# Reading a Helical, Acid-Rich Surface: A Nanobody Case Study

The target is a DUF4398 domain-containing protein from Thiohalomonas denitrificans, and the binder is a nanobody whose three variable loops (CDR1, CDR2 and CDR3) make the contacts. No laboratory measurement stands behind this account: structures and binding outcomes alike are computed predictions.

Target sequence: MVSLSRMTGALALLALAGGCTGPQFTEPPTVSLSDAEQALEEAHATRAAEFAALEVQMAEDKLKQARSIAASEEPSNRSRHLAEQAEIDARLAIMKAETERLQQIKRQLEENIELLREELDS

Starting nanobody sequence: EVQLAESGGGLVEPGGSLRLSCAASGRINKGIALGWGRQAPGKQRELVATITFYGTIKYVDSVKGRFTISRDNAKNTVYLQMNSLKPEDTAVYYCNAWLYLGGSWQLYSWGQGTQVTVSS

Predicted starting complex, target first:
């Protein structure tokens, strides 16, 4: 069985690229775009927009802008930063949705326990 | 919750071409990657090609340069253009769907399959 290529961590690539002294090194945005795409793919797979639609939308907008800038011939710190922000927004959306989903379950359980308690005490 | 329907299989001469289609329906979103696998007689099922919503493509080495995967996101349809077909490409071809969960792509669904036969 062959799975799709996993992102090897952007941290590993940053560590490898950081060996020079001198003028600021501008990292190509390819790894950051892939990280953002995978975070958004997971946000969609977990249906995060059901509880965190704003954060998913913000992530999508930033990814779209980052991809548009990266399609130009010039590498850009702006494209990389937007992609990193998109990843953060997508991961925030996932976490927010998980929290809200768990709170819904908790509220439903509390209601069911109260209904049972009322039946037993009557 | 995702249904996959393949079409386009058939009998073709070596060196010929076929185009497979797979219509995906149900709860489709940007988190679903689509692709193709195949199973030749007496062999294990293998992955052939995948494509993500954002356009990232992977191929198995044996078809690279001969097969082209594409998808139409508006129609939720994935295609496999198979050129320069060889007898070893004879197999049942299955559409598949994947979700990105926990840092990796997880197989979510397979279609029923369509037979491709390359007769010598």
């Amino acid at each position: 069985m062959v799975s799709l290529s996993r992102m090897t961590g952007a941290l590993a690539l940053l560590a490898l690229a950081g060996g020079c002294t001198g003028p600021q090194f501008t990292e190509p945005p390819t790894v950051s775009l892939s990280d953002a795409e995978q975070a958004l793919e997971e946000a969609h797979a977990t249906r995060a927009a059901e509880f965190a639609a704003l954060e998913v939308q913000m992530a999508e907008d930033k990814l779209k802008q980052a991809r548009s800038i990266a399609a130009s011939e010039e590498p850009s710190n702006r494209s990389r930063h937007l992609a990193e922000q998109a990843e953060i927004d997508a991961r925030l959306a996932i976490m927010k949705a998980e929290t809200e989903r768990l709170q819904q379950i908790k509220r439903q359980l509390e209601e069911n326990i109260e209904l049972l308690r009322e039946e037993l005490d009557s | 919750e995702v249904q996959l329907a393949e079409s386009g299989g058939g009998l073709v001469e070596p060196g010929g071409s076929l185009r497979l289609s797979c219509a995906a329906s149900g709860r489709i979103n940007k988190g679903i990657a689509l692709g193709w696998g195949r199973q030749a007689p007496g062999k294990q099922r293998e992955l052939v090609a995948t494509i993500t919503f954002y356009g990232t493509i992977k191929y198995v080495d044996s078809v690279k340069g001969r097969f082209t995967i594409s998808r139409d996101n508006a129609k939720n349809t994935v295609y496999l253009q198979m050129n320069s077909l060889k007898p070893e490409d004879t197999a049942v071809y299955y559409c598949n769907a994947w979700l990105y969960l926990g840092g990796s792509w997880q197989l979510y669904s397979w279609g029923q399959g369509t037979q491709v036969t390359v007769s010598s």

Residues are numbered sequentially along each chain as shown, not by an antibody convention.

The starting design sits on a helical surface of the target rich in glutamate. From CDR1, binder Asn29 hydrogen-bonds to the backbone of target His44, and Lys30 forms a salt bridge with Glu60. From CDR2, Tyr54 packs among Glu37, Leu40, Glu41 and Leu63 and hydrogen-bonds to Glu60. In CDR3, Leu99 and Leu101 rest on Ala45, Tyr100 contacts Gln38 and Glu41, the backbone of Gly102 hydrogen-bonds to Glu42, and Trp105 packs on Glu41. Binder Arg27 lies near target Arg47, a like charge.

This design is the first template. Each new design changes the current template and replaces it only if its predicted binding is better.

## R27E with G103E

When R27E and G103E are applied together, contact with the target should weaken, and the predicted loss is large. In the template, Arg27 faces the like charge of target Arg47, while Gly103 only grazes Glu42. Glutamate at 27 could in principle attract Arg47, but the model finds no reliable placement for the new binder. One possible reason is that a side chain at 103 crowds a spot where glycine has none.

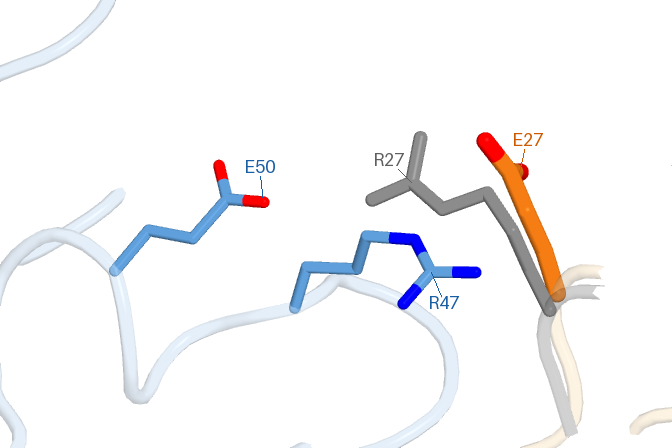
Binder mutation R27E near target Arg47 and Glu50, with the old side chain in gray, the new one in orange and the target's residues in blue. Dashes in these pictures mark polar contacts in a single prediction; the description keeps to bonds found in a majority of the models.

## R27D with W105I

The pair R27D and W105I is worth a look, because it is predicted to impair binding to the target. Asp27 does gain a salt bridge with target Arg47, replacing a like-charge pairing. Ile105, however, loses the packing that Trp105 had on Glu41. The pose shifts: binder Thr52 now touches and hydrogen-bonds to Glu41, while Tyr100 no longer packs on Gln38 or Glu41. The new salt bridge evidently does not make up for the whole change, perhaps because isoleucine offers less surface than tryptophan.

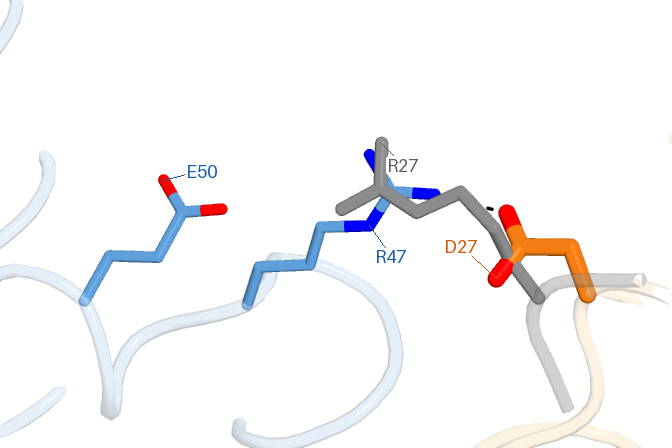
Binder mutation R27D beside target Arg47 and Glu50.

## Y54L with S104Y

With Y54L and S104Y in place, predicted binding falls steeply. Tyr54 is the template's broadest contact, packing on target Glu37, Leu40, Glu41 and Leu63 and hydrogen-bonding to Glu60. Leucine keeps some greasy bulk but has no hydroxyl for a hydrogen bond, which may matter here. Ser104 has no steady contact to lose, so its change to tyrosine is harder to judge. The new pose is too uncertain to read.

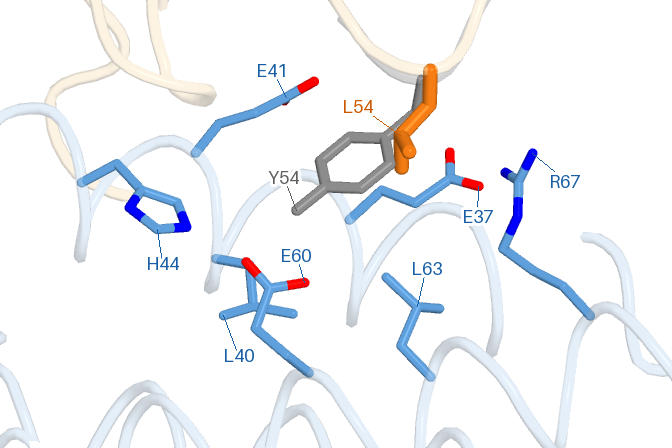
Binder mutation Y54L among target Glu37, Leu40, Glu41, Glu60 and Leu63.

## N29L with L99F

When N29L and L99F are applied, contact with the target should weaken considerably. Asn29 uses its side chain to hydrogen-bond to the backbone of target His44; leucine cannot do so, a likely cost. At 99, phenylalanine puts a larger ring where Leu99 packs on the small Ala45. The two changes come together, so their shares of the predicted loss cannot be separated.

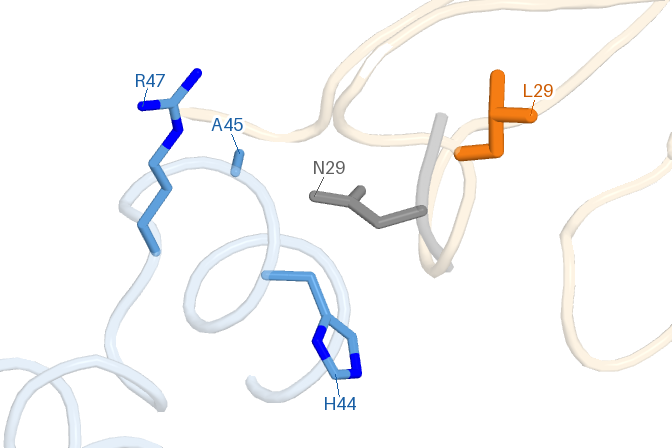
Binder mutation N29L near target His44, Ala45 and Arg47.

## Y100N with G103Q

Y100N combined with G103Q deserves study, because it is predicted to impair binding to the target. The template's Tyr100 hydrogen-bonds to Gln38 and packs on Gln38 and Glu41. In the new model the binder adopts a different pose, in which the backbone of Asn100 hydrogen-bonds to target Asn112 and Gln103 has no lasting contact. Asparagine is smaller and more polar than tyrosine, so it may hold the original site less well.

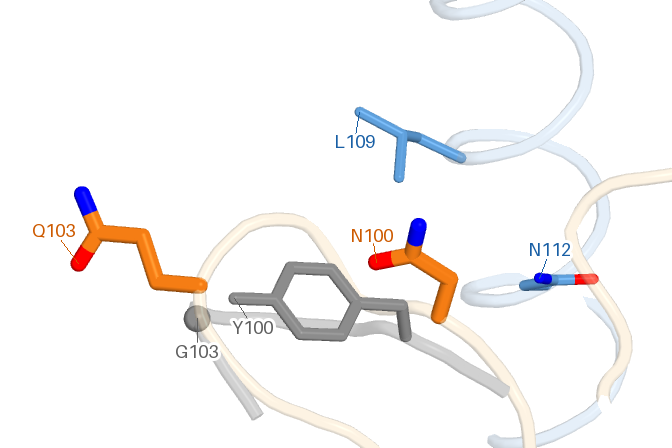
Binder mutations Y100N and G103Q in the new pose, near target Leu109 and Asn112.

## K58Y with Y100R

With K58Y and Y100R in place, predicted binding drops sharply. Lys58 has no steady contact in the template, whereas Tyr100 touches target Gln38 and Glu41. Arginine there might be expected to like the nearby glutamates, yet the model yields no trustworthy pose. The contacts do not explain why, and either mutation could be responsible.

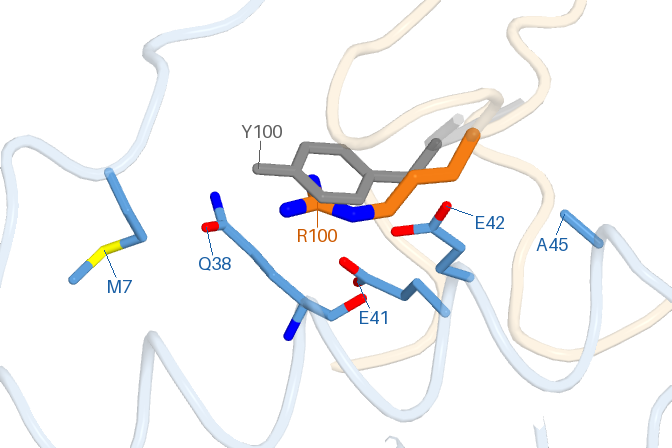
Binder mutation Y100R near target Gln38, Glu41, Glu42 and Ala45.

## R27H with Y54W

When R27H and Y54W are applied, contact with the target should weaken markedly. Histidine at 27 would ease the like-charge pairing with target Arg47. Tryptophan at 54 stays aromatic, but it is larger than tyrosine and lacks the hydroxyl, in a position that packs against four target residues and hydrogen-bonds to Glu60. That mismatch is a plausible cause, though the prediction gives no dependable pose to confirm it.

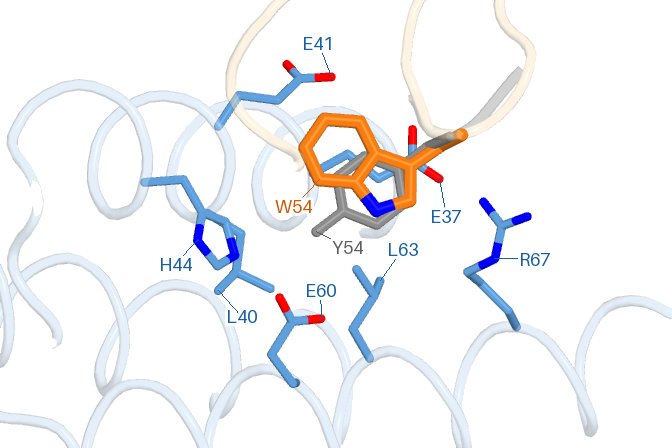
Binder mutation Y54W, paired with R27H, among target Glu37, Leu40, Glu41, Glu60 and Leu63.

## T56R with Y100H

T56R with Y100H is worth examining, because it is predicted to impair binding to the target severely. Thr56 makes only marginal contact with target Glu37, and arginine brings a positive charge toward it. Tyr100, by contrast, has an established place against Gln38 and Glu41, and histidine is a smaller, more polar ring. The swap at 100 may therefore be the costly one, but this pair does not isolate it.

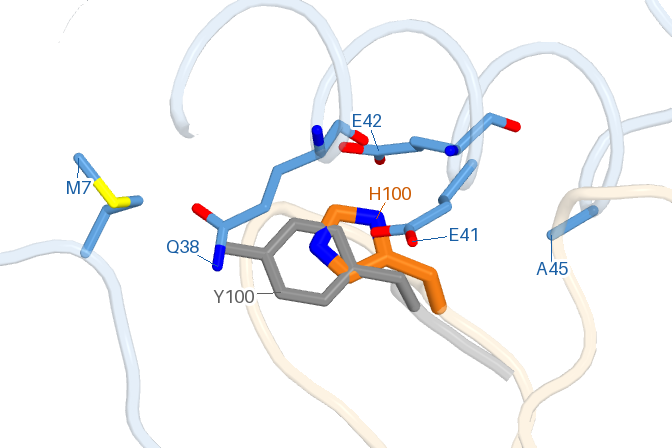
Binder mutation Y100H near target Gln38, Glu41, Glu42 and Ala45.

## K30Y with L99I

With K30Y and L99I in place, predicted binding falls by a wide margin. Lys30 packs on target His44 and Glu60 and forms a salt bridge with Glu60; tyrosine carries no positive charge to replace it, a probable loss. L99I is subtler, exchanging one greasy side chain for another of equal size but different branching beside Ala45. The new arrangement cannot be modelled with confidence.

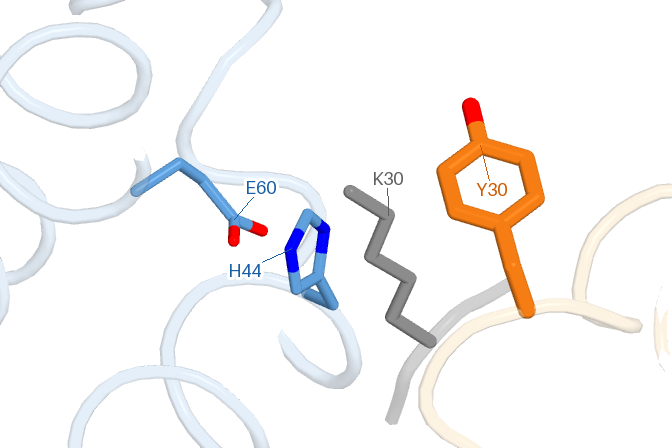
Binder mutation K30Y facing target His44 and Glu60.

## Y54W with G102S

When Y54W and G102S are applied, contact with the target should weaken greatly. Tryptophan again takes the place of Tyr54, giving up the hydroxyl in exchange for bulk. Gly102 offers its backbone to target Glu42, a hydrogen bond that serine could in principle retain. The larger aromatic at 54 is a reasonable suspect, but no pose is firm enough to settle the matter.

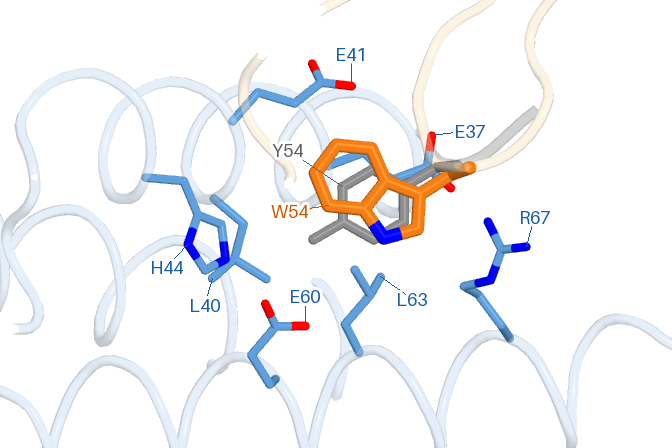
Binder mutation Y54W, paired with G102S, among target Glu37, Leu40, Glu41, Glu60 and Leu63.

## Y54K with Y100N

The combination Y54K and Y100N is instructive, because it is predicted to impair binding to the target heavily. Lysine at 54 brings a positive charge close to target Glu37, Glu41 and Glu60, but it gives up the aromatic ring that also packs on Leu40 and Leu63. Asn100 replaces a second contacting tyrosine. Losing two aromatic side chains at once may leave too little packing.

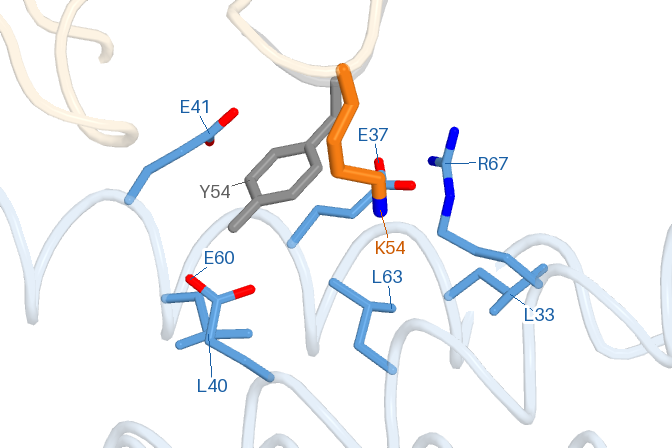
Binder mutation Y54K near target Glu37, Leu40, Glu41, Glu60 and Leu63.

## I32N with L101R

With I32N and L101R in place, predicted binding declines strongly. Ile32 has no steady target contact, while Leu101 packs on target Ala45. Arginine is long and charged, so it is probably a poor replacement for leucine against that small nonpolar residue. The effect of I32N remains unknown.

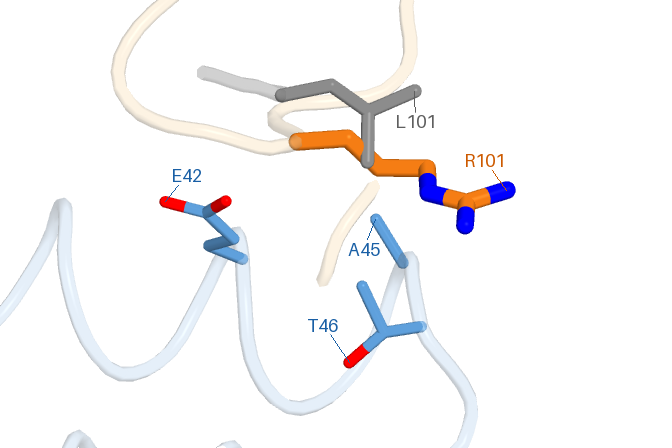
Binder mutation L101R near target Glu42, Ala45 and Thr46.

## T50S with Y100W

When T50S and Y100W are applied, contact with the target should weaken substantially. T50S is a small change at a position without steady contact. Tryptophan at 100 keeps an aromatic ring but is bulkier than the tyrosine that touches Gln38 and Glu41, and it may not fit. Again, the model reaches no secure pose.

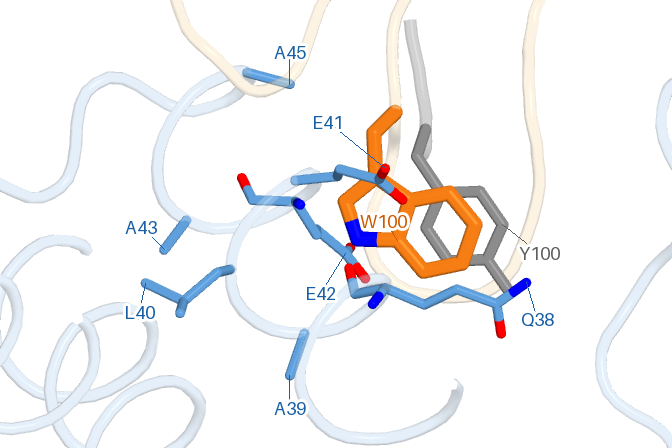
Binder mutation Y100W near target Gln38, Glu41, Glu42 and Ala45.

## R27Q with Y100M

R27Q with Y100M is worth a look, because it is predicted to improve binding to the target. Gln27 removes the like charge facing target Arg47 and now only brushes it. Met100 gives up tyrosine's hydrogen bond to Gln38 but packs on Gln38, Glu41 and also Glu42. The backbone of Gly103 gains a hydrogen bond to Glu42, while Leu101 loses its packing on Ala45. Methionine's flexible, nonpolar chain may suit this spot, though the pair shares the credit. Both mutations enter the template.

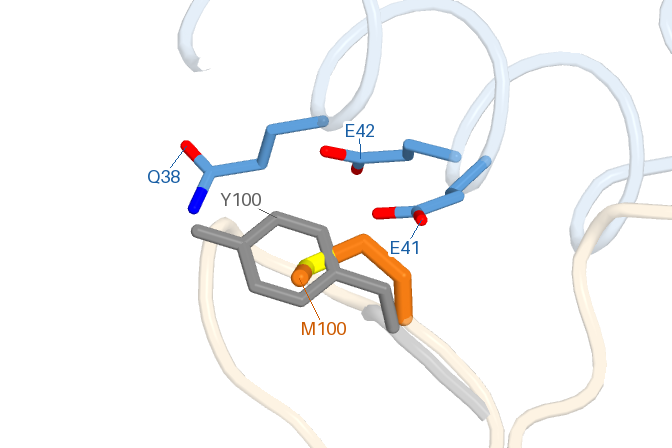
Binder mutation Y100M against target Gln38, Glu41 and Glu42.

## G31K with L99I

With G31K and L99I in place, predicted binding falls far below that of the new template. Gly31 lies lightly against target Glu41, His44 and Ala45, where a long lysine may be hard to accommodate. Leu99 still packs on Ala45, and isoleucine changes its shape. Neither mutation can be blamed alone.

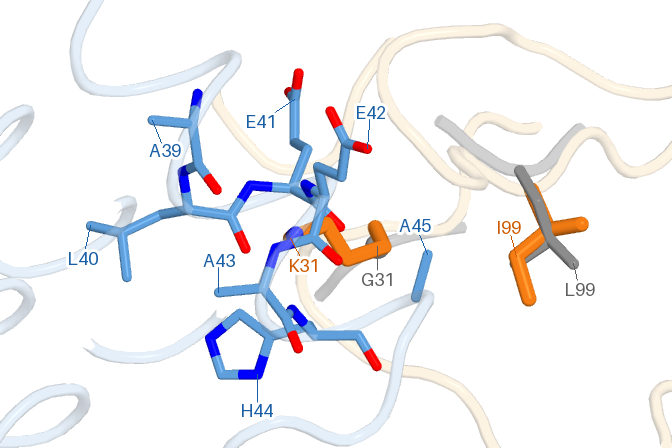
Binder mutations G31K and L99I near target Glu41, His44 and Ala45.

## T56R with G102K

When T56R and G102K are applied, contact with the target should strengthen. Thr56 barely reached Glu37; Arg56 packs on target Ser34 and forms salt bridges with Glu37 and Glu41, a natural match of opposite charges. Lys102 keeps the backbone hydrogen bond to Glu42 that Gly102 made. The new contacts point to Arg56, but the two mutations were not separated. Both join R27Q and Y100M in the template.

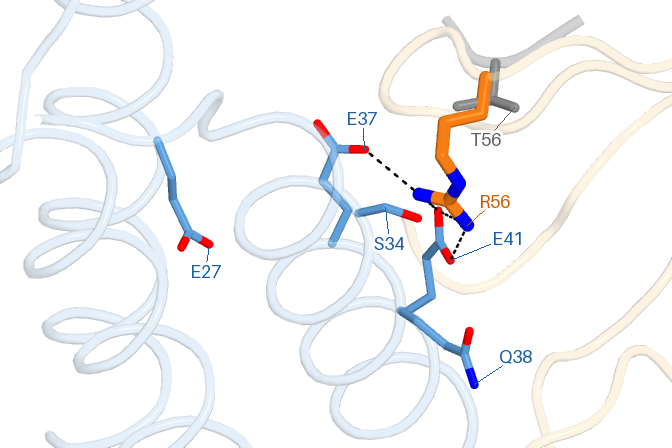
Binder mutation T56R reaching target Ser34, Glu37 and Glu41.

## Y54F with M100I

Y54F with M100I merits attention, because it is predicted to impair binding to the target badly. In the current template Tyr54 also packs on Arg67 and hydrogen-bonds to it through its backbone. Phenylalanine keeps the ring but lacks the hydroxyl, so the hydrogen bond to Glu60 is a likely casualty. Isoleucine at 100 is shorter and more branched than methionine, which may also hurt.

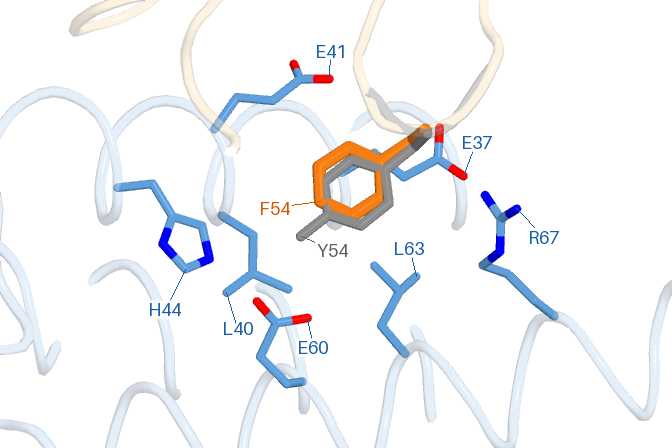
Binder mutation Y54F among target Glu37, Leu40, Glu41, Glu60, Leu63 and Arg67.

## N29T with G103K

With N29T and G103K in place, predicted binding falls heavily. Threonine is shorter than asparagine and may not reach the backbone of target His44 as well. Gly103 hydrogen-bonds through its backbone to Gln38 and Glu42; lysine's charge could suit Glu42, but its bulk may disturb that close approach. The template stands.

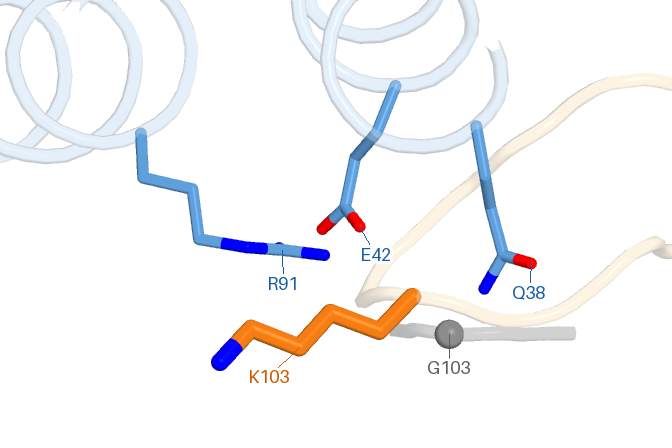
Binder mutation G103K near target Gln38, Glu42 and Arg91.

## The best design

The best design carries R27Q, T56R, Y100M and G102K, and its predicted binding is far better than that of the starting nanobody. The model places its interface with moderate confidence.

Final nanobody sequence: EVQLAESGGGLVEPGGSLRLSCAASGQINKGIALGWGRQAPGKQRELVATITFYGRIKYVDSVKGRFTISRDNAKNTVYLQMNSLKPEDTAVYYCNAWLMLKGSWQLYSWGQGTQVTVSS

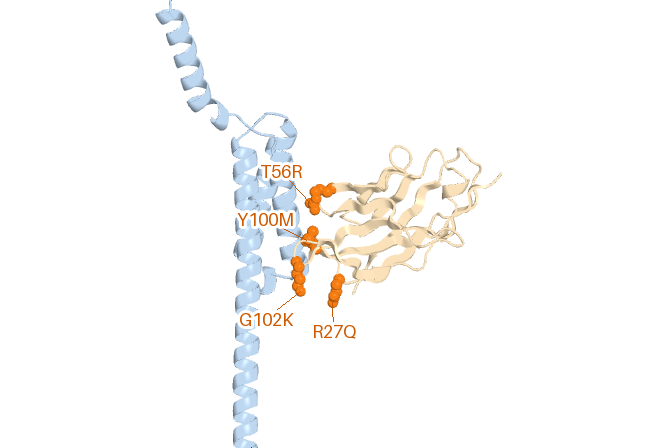
The whole final complex, with the target in pale blue, the binder in pale orange and the side chains that differ from the start as orange spheres.

## What this target wants from a binder

The predictions favor a binder that combines positive charge with close packing on the glutamate-rich helices. Lys30 and Arg56 supply the charge, pairing with Glu60 and with Glu37 and Glu41. Charge alone is not enough: designs with lysine at 54 or 103, or arginine at 100, all rank lower, though each carried a second mutation.

Position 54 favors tyrosine, whose ring and hydroxyl both find partners; leucine, tryptophan, lysine and phenylalanine all appear in weaker designs. Position 100 favors methionine over the alternatives tried, and position 29 favors asparagine for its hydrogen bond to His44. Leucine at 99 and tryptophan at 105 are best kept for their packing on Ala45 and Glu41. Glycine looks safest at 103, where glutamate, glutamine and lysine all accompany losses, while 102 tolerates lysine because its contact runs through the backbone. At 27, neutral glutamine is the favored choice, although its benefit is not separated from that of Met100.